Researcher: What surface does this nanobody cover on its target, a YlxR domain-containing protein from Meiothermus?

The target sequence is: MPGKHIPIRQCVACRTRRPKRELLRIVLGEAGPVIDPTGRRPGRGAYVCPDNPECWSEKKLRRFAGAKATELSQALRTLLEGLLPRPS

The starting nanobody is: QVQLVESGGGLVQPGGSLRLSCAASGSDSDFNGMGWYRQAPGKQRELVAHINMFGIIKYADSVKGRFTISRDNAKNTVYLQMNSLKPEDTAVYYCNERFIKVKSGGRIRVEDYDSWGQGTQVTVSS

Predicted structure:
Amino acid sequence: MPGKHIPIRQCVACRTRRPKRELLRIVLGEAGPVIDPTGRRPGRGAYVCPDNPECWSEKKLRRFAGAKATELSQALRTLLEGLLPRPS
Amino acid sequence: QVQLVESGGGLVQPGGSLRLSCAASGSDSDFNGMGWYRQAPGKQRELVAHINMFGIIKYADSVKGRFTISRDNAKNTVYLQMNSLKPEDTAVYYCNERFIKVKSGGRIRVEDYDSWGQGTQVTVSS
């Protein structure tokens, strides 16, 4: 049966191509970056690897987020650290 | 509101195996990570294994190659297969869920919560 399509997206930080469902979607809203867990928020989206800390750095995100890169980097670190085990 | 139900502990001989399960209910999270910690008498609680919803796994060095963590996202359940058990694995094993809700008030805001199970005893003794 043709027609099964796995959407591929490119991480904006490391440029790796991966299935969309393996990536975290970010939308730049008027008031700043918005994490989009459902993929349904309107607007131009970008995708980042949730499993590679280098993809969360301000430097790597600047092309996508410009002046908002620091804010986006901090938010991604907070989210992704919350998904890691707690120390001790 | 989150409830963690652990099962699978018990008494086993060295070299034996056990499989722990932890089912989470009542969670309304956007993202989560789940895992197992253990605490032996007189010791601090330590990480054993952790897996998040993206499939990212971390093991303590002392269990690598012997323990395997996996998850069933549809059931919000995590499993720990423990092989080649040693007396030093004797501890109470606690399930943990760390979960995140994302708010969308114009800036990214992340609420971060923890939940813990009541613990299940694993005893490795001849």
């Amino acid at each position: 049966m043709p027609g099964k399509h796995i959407p591929i997206r490119q991480c904006v930080a490391c440029r790796t191509r991966r299935p969309k469902r393996e990536l975290l979607r970010i939308v730049l809203g008027e008031a700043g970056p918005v994490i989009d867990p459902t993929g349904r928020r309107p607007g131009r989206g970008a995708y980042v690897c949730p499993d590679n800390p280098e993809c969360w750095s301000e430097k790597k995100l600047r092309r996508f987020a410009g002046a908002k890169a620091t804010e986006l980097s901090q938010a991604l670190r907070t989210l992704l650290e919350g998904l890691l085990p707690r120390p001790s | 509101q989150v409830q963690l139900v652990e099962s699978g502990g018990g008494l086993v001989q060295p070299g034996g195996s056990l499989r722990l399960s932890c089912a989470a209910s009542g969670s309304d999270s956007d993202f989560n990570g789940m895992g197992w910690y253990r605490q032996a008498p007189g010791k601090q609680r330590e990480l054993v294994a952790h897996i998040n919803m993206f499939g990212i796994i971390k093991y303590a060095d002392s269990v690598k190659g012997r323990f395997t963590i996996s998850r069933d996202n549809a059931k919000n359940t995590v499993y720990l297969q423990m092989n080649s058990l040693k007396p030093e694995d004797t501890a109470v094993y606690y399930c943990n869920e760390r979960f995140i809700k994302v708010k969308s008030g114009g800036r990214i805001r992340v609420e971060d919560y923890d939940s813990w199970g009541q613990g299940t005893q694993v005893t490795v003794s001849s």

Modeller: A largely nonpolar one: a helix bearing Ala75, Thr78, Leu79, Gly82 and Leu83, strand residues Leu24 and Pro33 to Ile35, loops carrying Pro37 and Pro50, and a tail with Leu84, Pro85 and Arg86. Numbering runs sequentially along each chain, not by an antibody scheme. Every structure and outcome here is computed, not measured.

Researcher: The first trial pairs the binder swaps Phe31→Thr in CDR1 and Asn52→Leu in CDR2. Phe31 lies against target Leu24, Ile35, Pro37, Leu79 and Leu83, and Asn52 against Leu83. Does the variant lose affinity?

Modeller: Yes, predicted affinity falls, and no reliable pose emerges. Threonine is probably too small for that nonpolar patch, though either swap could be responsible.

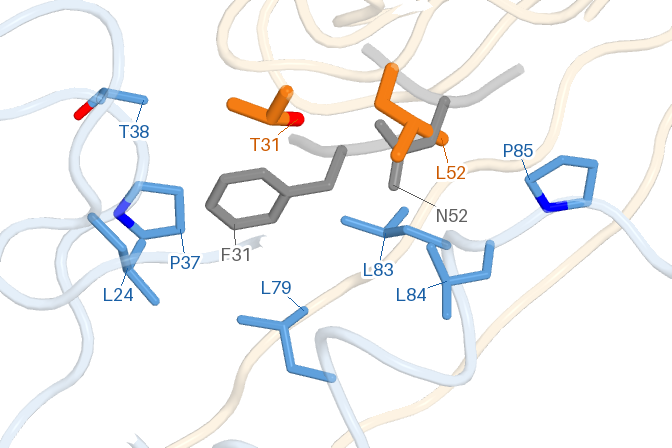
Phe31→Thr and Asn52→Leu near target Leu24, Pro37, Leu79 and Leu83, with old side chains gray, new ones orange and target residues blue. Here and below, any dashes link polar atoms that lie close in one sampled model; some don't hold up in repeat predictions, and the text doesn't count them.

Researcher: In CDR3, Ser104 grazes target Val34 and Arg41, and Gly106 grazes target Ala31. Do Ser104→Phe and Gly106→Thr hurt binding?

Modeller: No, predicted binding is essentially unchanged, so the baseline stays. Phe104 rests on target Val34 and Ile35, while Thr106 only brushes target Glu71. Binder Ile108 leaves Ile35, so contacts may simply be traded.

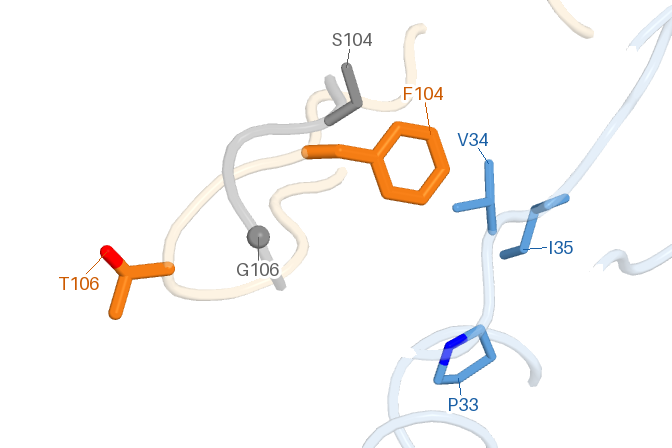
Ser104→Phe and Gly106→Thr by target Pro33, Val34 and Ile35, with the old binder laid onto the new pose.

Researcher: Ile108, also in CDR3, touches target Pro33, Val34, Ile35 and Ala75. Is Ile108→Tyr an improvement?

Modeller: No, it's a predicted step backward, with the binder's placement uncertain. A long, rigid ring may not fit between strand and helix as isoleucine does.

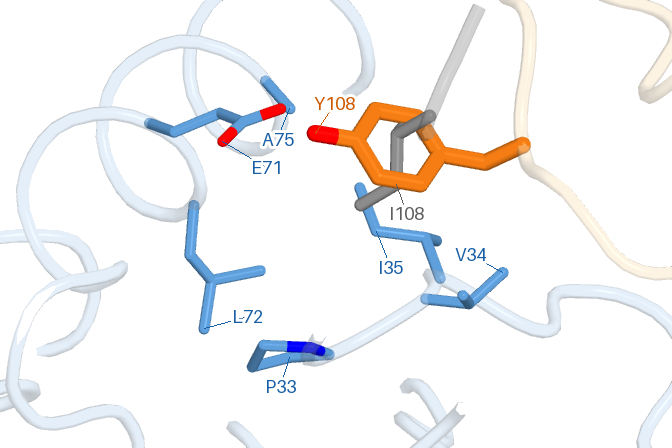
Ile108→Tyr near target Pro33, Val34, Ile35 and Ala75.

Researcher: Phe54 in CDR2 sits on target Pro50 and Leu83. Does Phe54→Thr cost affinity?

Modeller: Yes, the predicted loss is large, and there is no trustworthy pose. Proline and leucine offer good surfaces for an aromatic ring, and a short polar side chain presumably cannot span them.

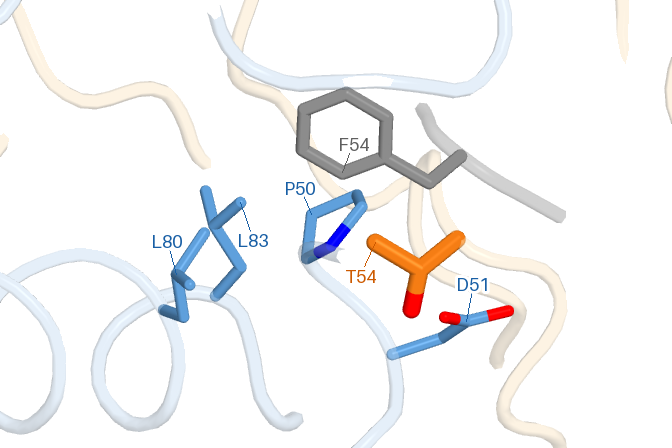
Phe54→Thr near target Pro50 and Leu83.

Researcher: Binder His50 meets Leu84 and Pro85 in the target's tail. Does His50→Leu hurt?

Modeller: Yes, it is expected to hurt binding, and the complex is not modelled with confidence. Even beside nonpolar partners, histidine's flat shape or polarity may matter more than added hydrophobicity.

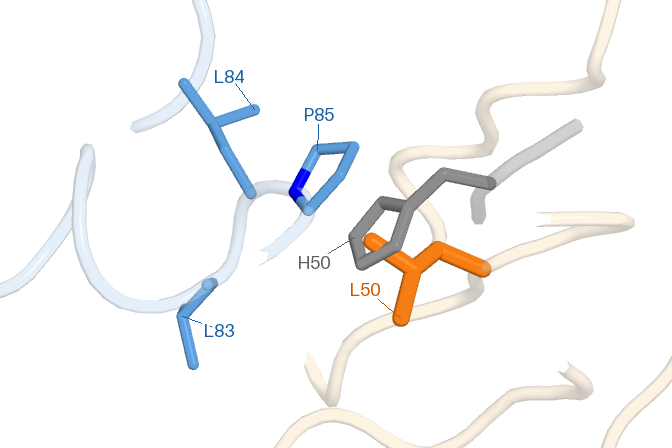
His50→Leu near target Leu83, Leu84 and Pro85.

Researcher: Back at Phe31, on the target patch around Leu24, Pro37 and Leu83, does Phe31→Tyr improve on the baseline?

Modeller: Yes, it's a large predicted improvement and becomes the baseline. Tyr31 keeps the same partners. Binder Ile56, Lys58 and Val102 gain contact with target Pro50, Pro85 and Leu79 respectively, while binder Ile108 leaves Ile35. The ring may seat the binder a little differently, but no hydrogen bond appears for its hydroxyl, and the contacts don't explain so large a gain.

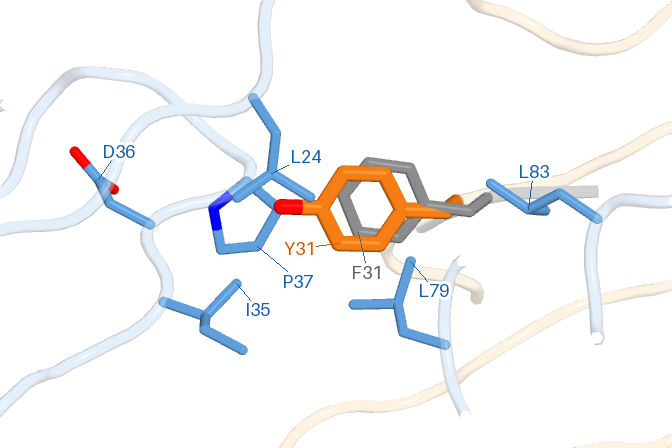
Phe31→Tyr among target Leu24, Ile35, Pro37, Leu79 and Leu83.

Researcher: Arg98 in CDR3 hydrogen-bonds to the backbone of target Gly82 and lies against target Arg86, despite their like charges. Does Arg98→Gln lose affinity?

Modeller: Yes, predicted affinity drops sharply. Gln98 bonds to the target backbone at Gly82, Leu83 and Leu84 and still touches Arg86. But binder Val102 leaves target Leu79, and binder Ser104 loses the hold it has on the strand in this baseline. Arginine may position CDR3 in a way that outweighs the repulsion.

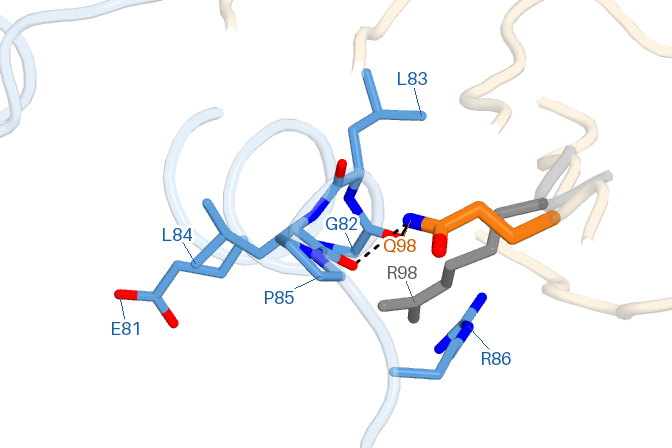
Arg98→Gln near target Gly82, Leu83, Leu84 and Arg86.

Researcher: Ile100 in CDR3 rests on target Gly82 and Leu83. Ser104 touches target Val34 and bonds to the backbone of Ile35. Do Ile100→Thr and Ser104→Ala harm binding?

Modeller: Yes, badly, in the prediction. Thr100 touches target Leu79 instead, Ala104 has no lasting contact, and binder Val102 leaves Ile35. Less nonpolar cover on the helix and the missing hydroxyl could both contribute.

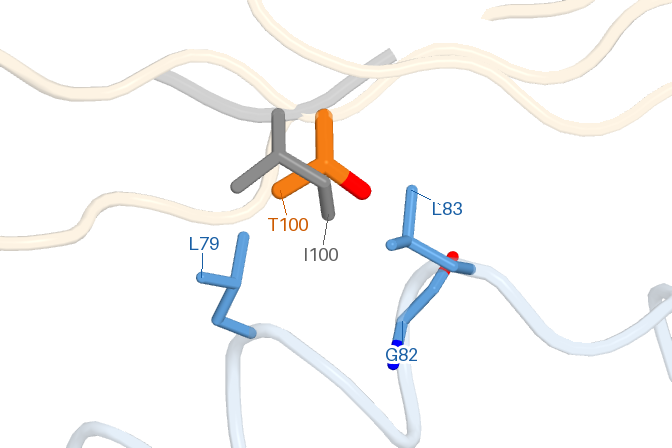
Ile100→Thr near target Leu79, Gly82 and Leu83.

Researcher: Next come Gly33→Ala in CDR1, where glycine skims target Leu83, and Ser104→Arg, replacing that serine on the target strand. Is the pair an improvement?

Modeller: No, it's a large predicted step backward. Ala33 meets Leu83, but Arg104 finds no stable partner, and binder Asp30, Tyr31 and Asn52 lose target Pro37, Leu24 and Leu83 respectively. Arginine may suit the nonpolar strand poorly, or the new methyl may nudge neighbouring loops; this trial cannot separate them.

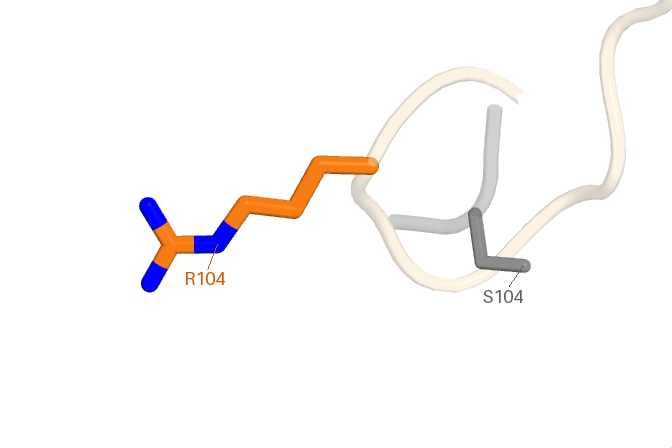
Ser104→Arg, with the old binder laid onto the new pose and no target residue near enough to draw.

Researcher: Tyr31 covers its nonpolar patch, while Ile57 in CDR2 has no regular target contact. Does a variant with Tyr31→Phe and Ile57→Thr lose affinity?

Modeller: Yes, heavily, by the prediction. Phe31 keeps the same partners and Thr57 stays clear, but binder Ser104 loses its bond to target Ile35, and binder Val110 leaves target Ala75. This fits the earlier preference for tyrosine, although Thr57 may contribute.

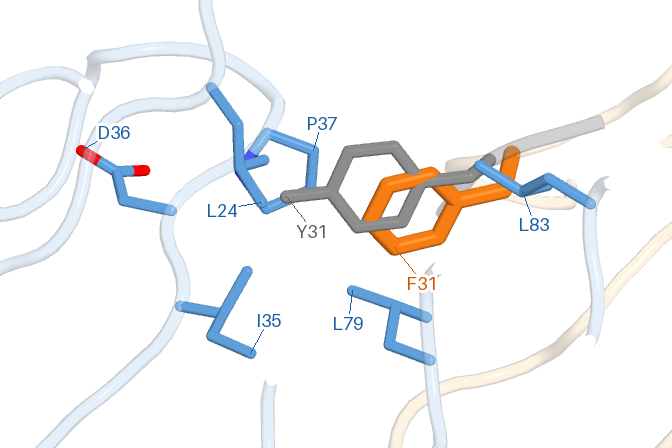
Tyr31→Phe among target Leu24, Ile35, Pro37, Leu79 and Leu83.

Researcher: Val110 in CDR3 lies on the target helix at Ala75, Thr78 and Leu79. Does Val110→Ser hurt binding?

Modeller: Yes, the predicted damage is severe, leaving no dependable pose. Valine's methyl groups suit this helix face, and serine probably leaves it uncovered.

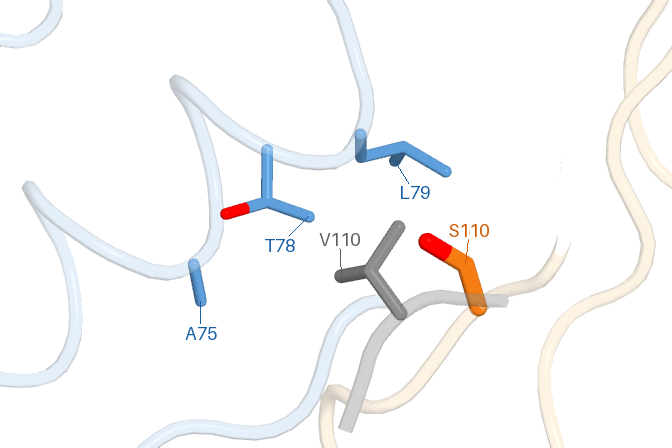
Val110→Ser beside target Ala75, Thr78 and Leu79.

Researcher: Lys58 in CDR2 leans on target Pro85. Is Lys58→Asn better than the baseline?

Modeller: No, it's predicted to be far worse. Asn58 still reaches Pro85, but binder Arg98 no longer rests on target Arg86, and Ser104 loses its bond to the strand. Asparagine may offer the proline too little surface, though that doesn't explain the distant losses.

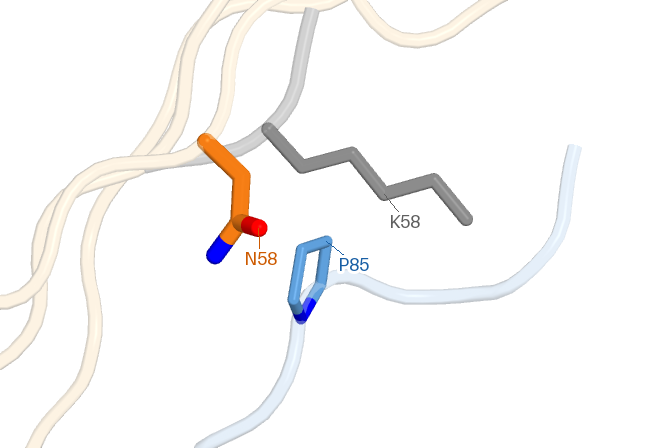
Lys58→Asn beside target Pro85.

Researcher: Take Lys58→His at that same Pro85 contact, with Ser104→Gln, where serine meets target Val34 and the Ile35 backbone. Is affinity lost?

Modeller: No, predicted affinity rises, and both swaps join the baseline. His58 stays on Pro85. Gln104 keeps the backbone bond and lies against both Val34 and Ile35, although binder Val102 and Ile108 leave target Leu79 and Leu72 respectively. A ring plausibly suits proline, and glutamine combines reach with hydrogen bonding, but neither swap can be credited alone.

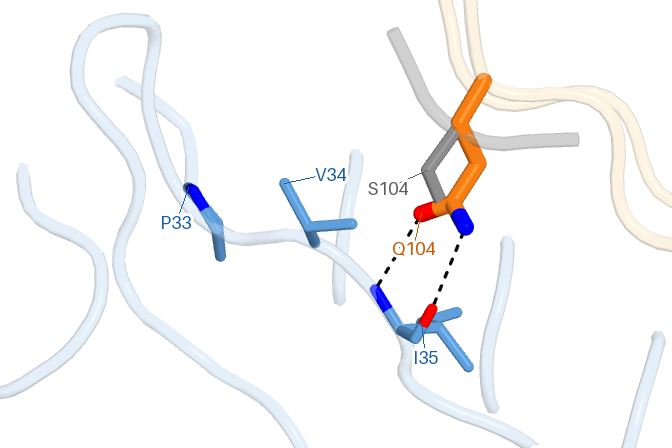
Ser104→Gln beside target Pro33, Val34 and Ile35.

Researcher: Tyr31 still touches target Leu24, Ile35, Pro37, Leu79 and Leu83. Does Tyr31→Met weaken binding?

Modeller: Yes, predicted binding suffers greatly. Met31 keeps Pro37, Leu79 and Leu83 but misses Leu24 and Ile35. A slim, flexible chain apparently cannot cover the patch as a broad ring does.

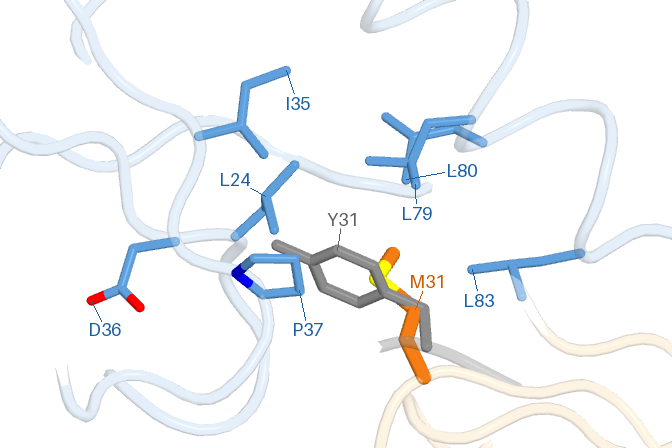
Tyr31→Met among target Leu24, Ile35, Pro37, Leu79 and Leu83.

Researcher: Asp112 in CDR3 forms a salt bridge with target Arg86 in the starting design, but in this baseline it only grazes Arg86 and Gly82. Is Asp112→Ile an improvement?

Modeller: Yes, a predicted improvement, and it is carried forward. Ile112 just brushes target Thr78 and Gly82, so contacts explain little. Shedding a poorly paired charge beside the helix may help, or isoleucine may steady the loop.

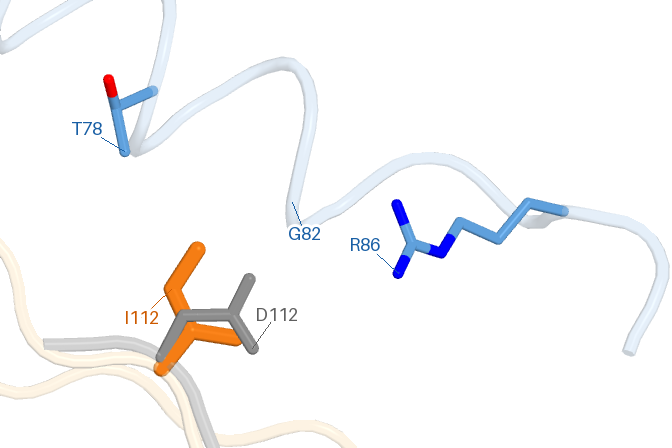
Asp112→Ile near target Thr78, Gly82 and Arg86.

Researcher: Asn32 and Gly33 in CDR1 both skim target Leu83. Do Asn32→Ser and Gly33→Ala reduce affinity?

Modeller: No, predicted affinity is about the same, and the baseline stands. Ser32 remains marginal, Ala33 settles on Leu83, and binder Arg98 regains a backbone bond to target Gly82. Alanine seems tolerated here, which casts suspicion on Arg104 in the earlier pairing, though the backgrounds differ.

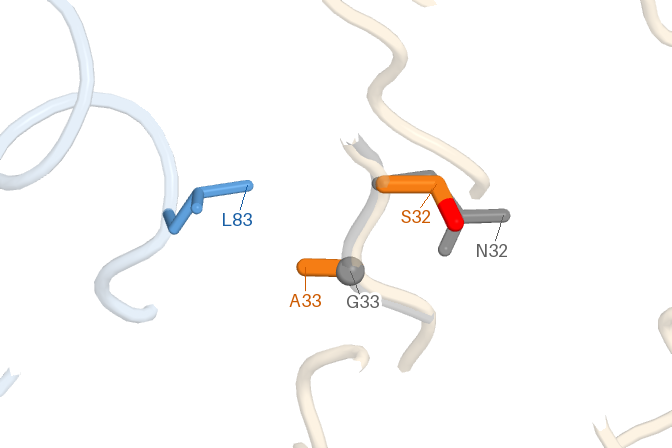
Asn32→Ser and Gly33→Ala beside target Leu83.

Researcher: Which design is best overall?

Modeller: The one carrying Phe31→Tyr, Lys58→His, Ser104→Gln and Asp112→Ile. It is predicted to bind far better than the start, with a confidently modelled interface.

Its sequence is: QVQLVESGGGLVQPGGSLRLSCAASGSDSDYNGMGWYRQAPGKQRELVAHINMFGIIHYADSVKGRFTISRDNAKNTVYLQMNSLKPEDTAVYYCNERFIKVKQGGRIRVEIYDSWGQGTQVTVSS

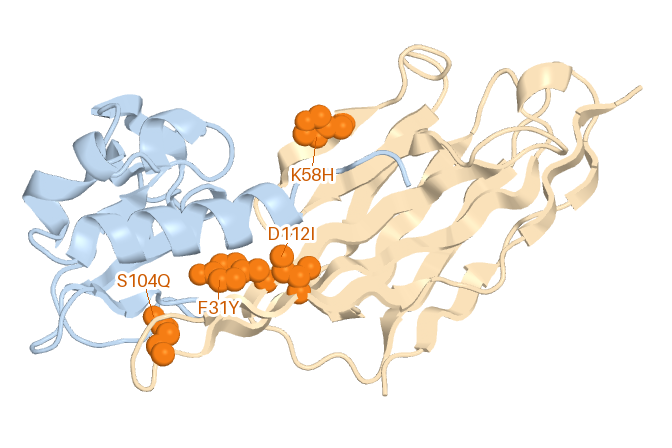
The whole final complex, with the target pale blue, the binder pale orange and side chains that differ from the start as orange spheres.

Researcher: So what does this target want from a binder?

Modeller: The predictions favor aromatic rings around target Leu83: tyrosine at binder position 31, reaching Leu24 and Ile35, and phenylalanine at 54, reaching Pro50. Along the target helix they favor branched nonpolar side chains, Ile108, Val110 and probably Ile100, with isoleucine over aspartate at 112. Near the target's tail, they favor the binder's His50 and Arg98, despite the latter's like-charged neighbour. His58 on target Pro85 and Gln104 bonding to the strand backbone are favored as a pair.

They disfavor small polar side chains at binder positions 54, 58 and 110, methionine at 31, leucine at 50, tyrosine at 108 and, less certainly, alanine or arginine at 104. They also warn against trading Arg98 for glutamine, whose extra hydrogen bonds come with a looser modelled hold elsewhere in CDR3.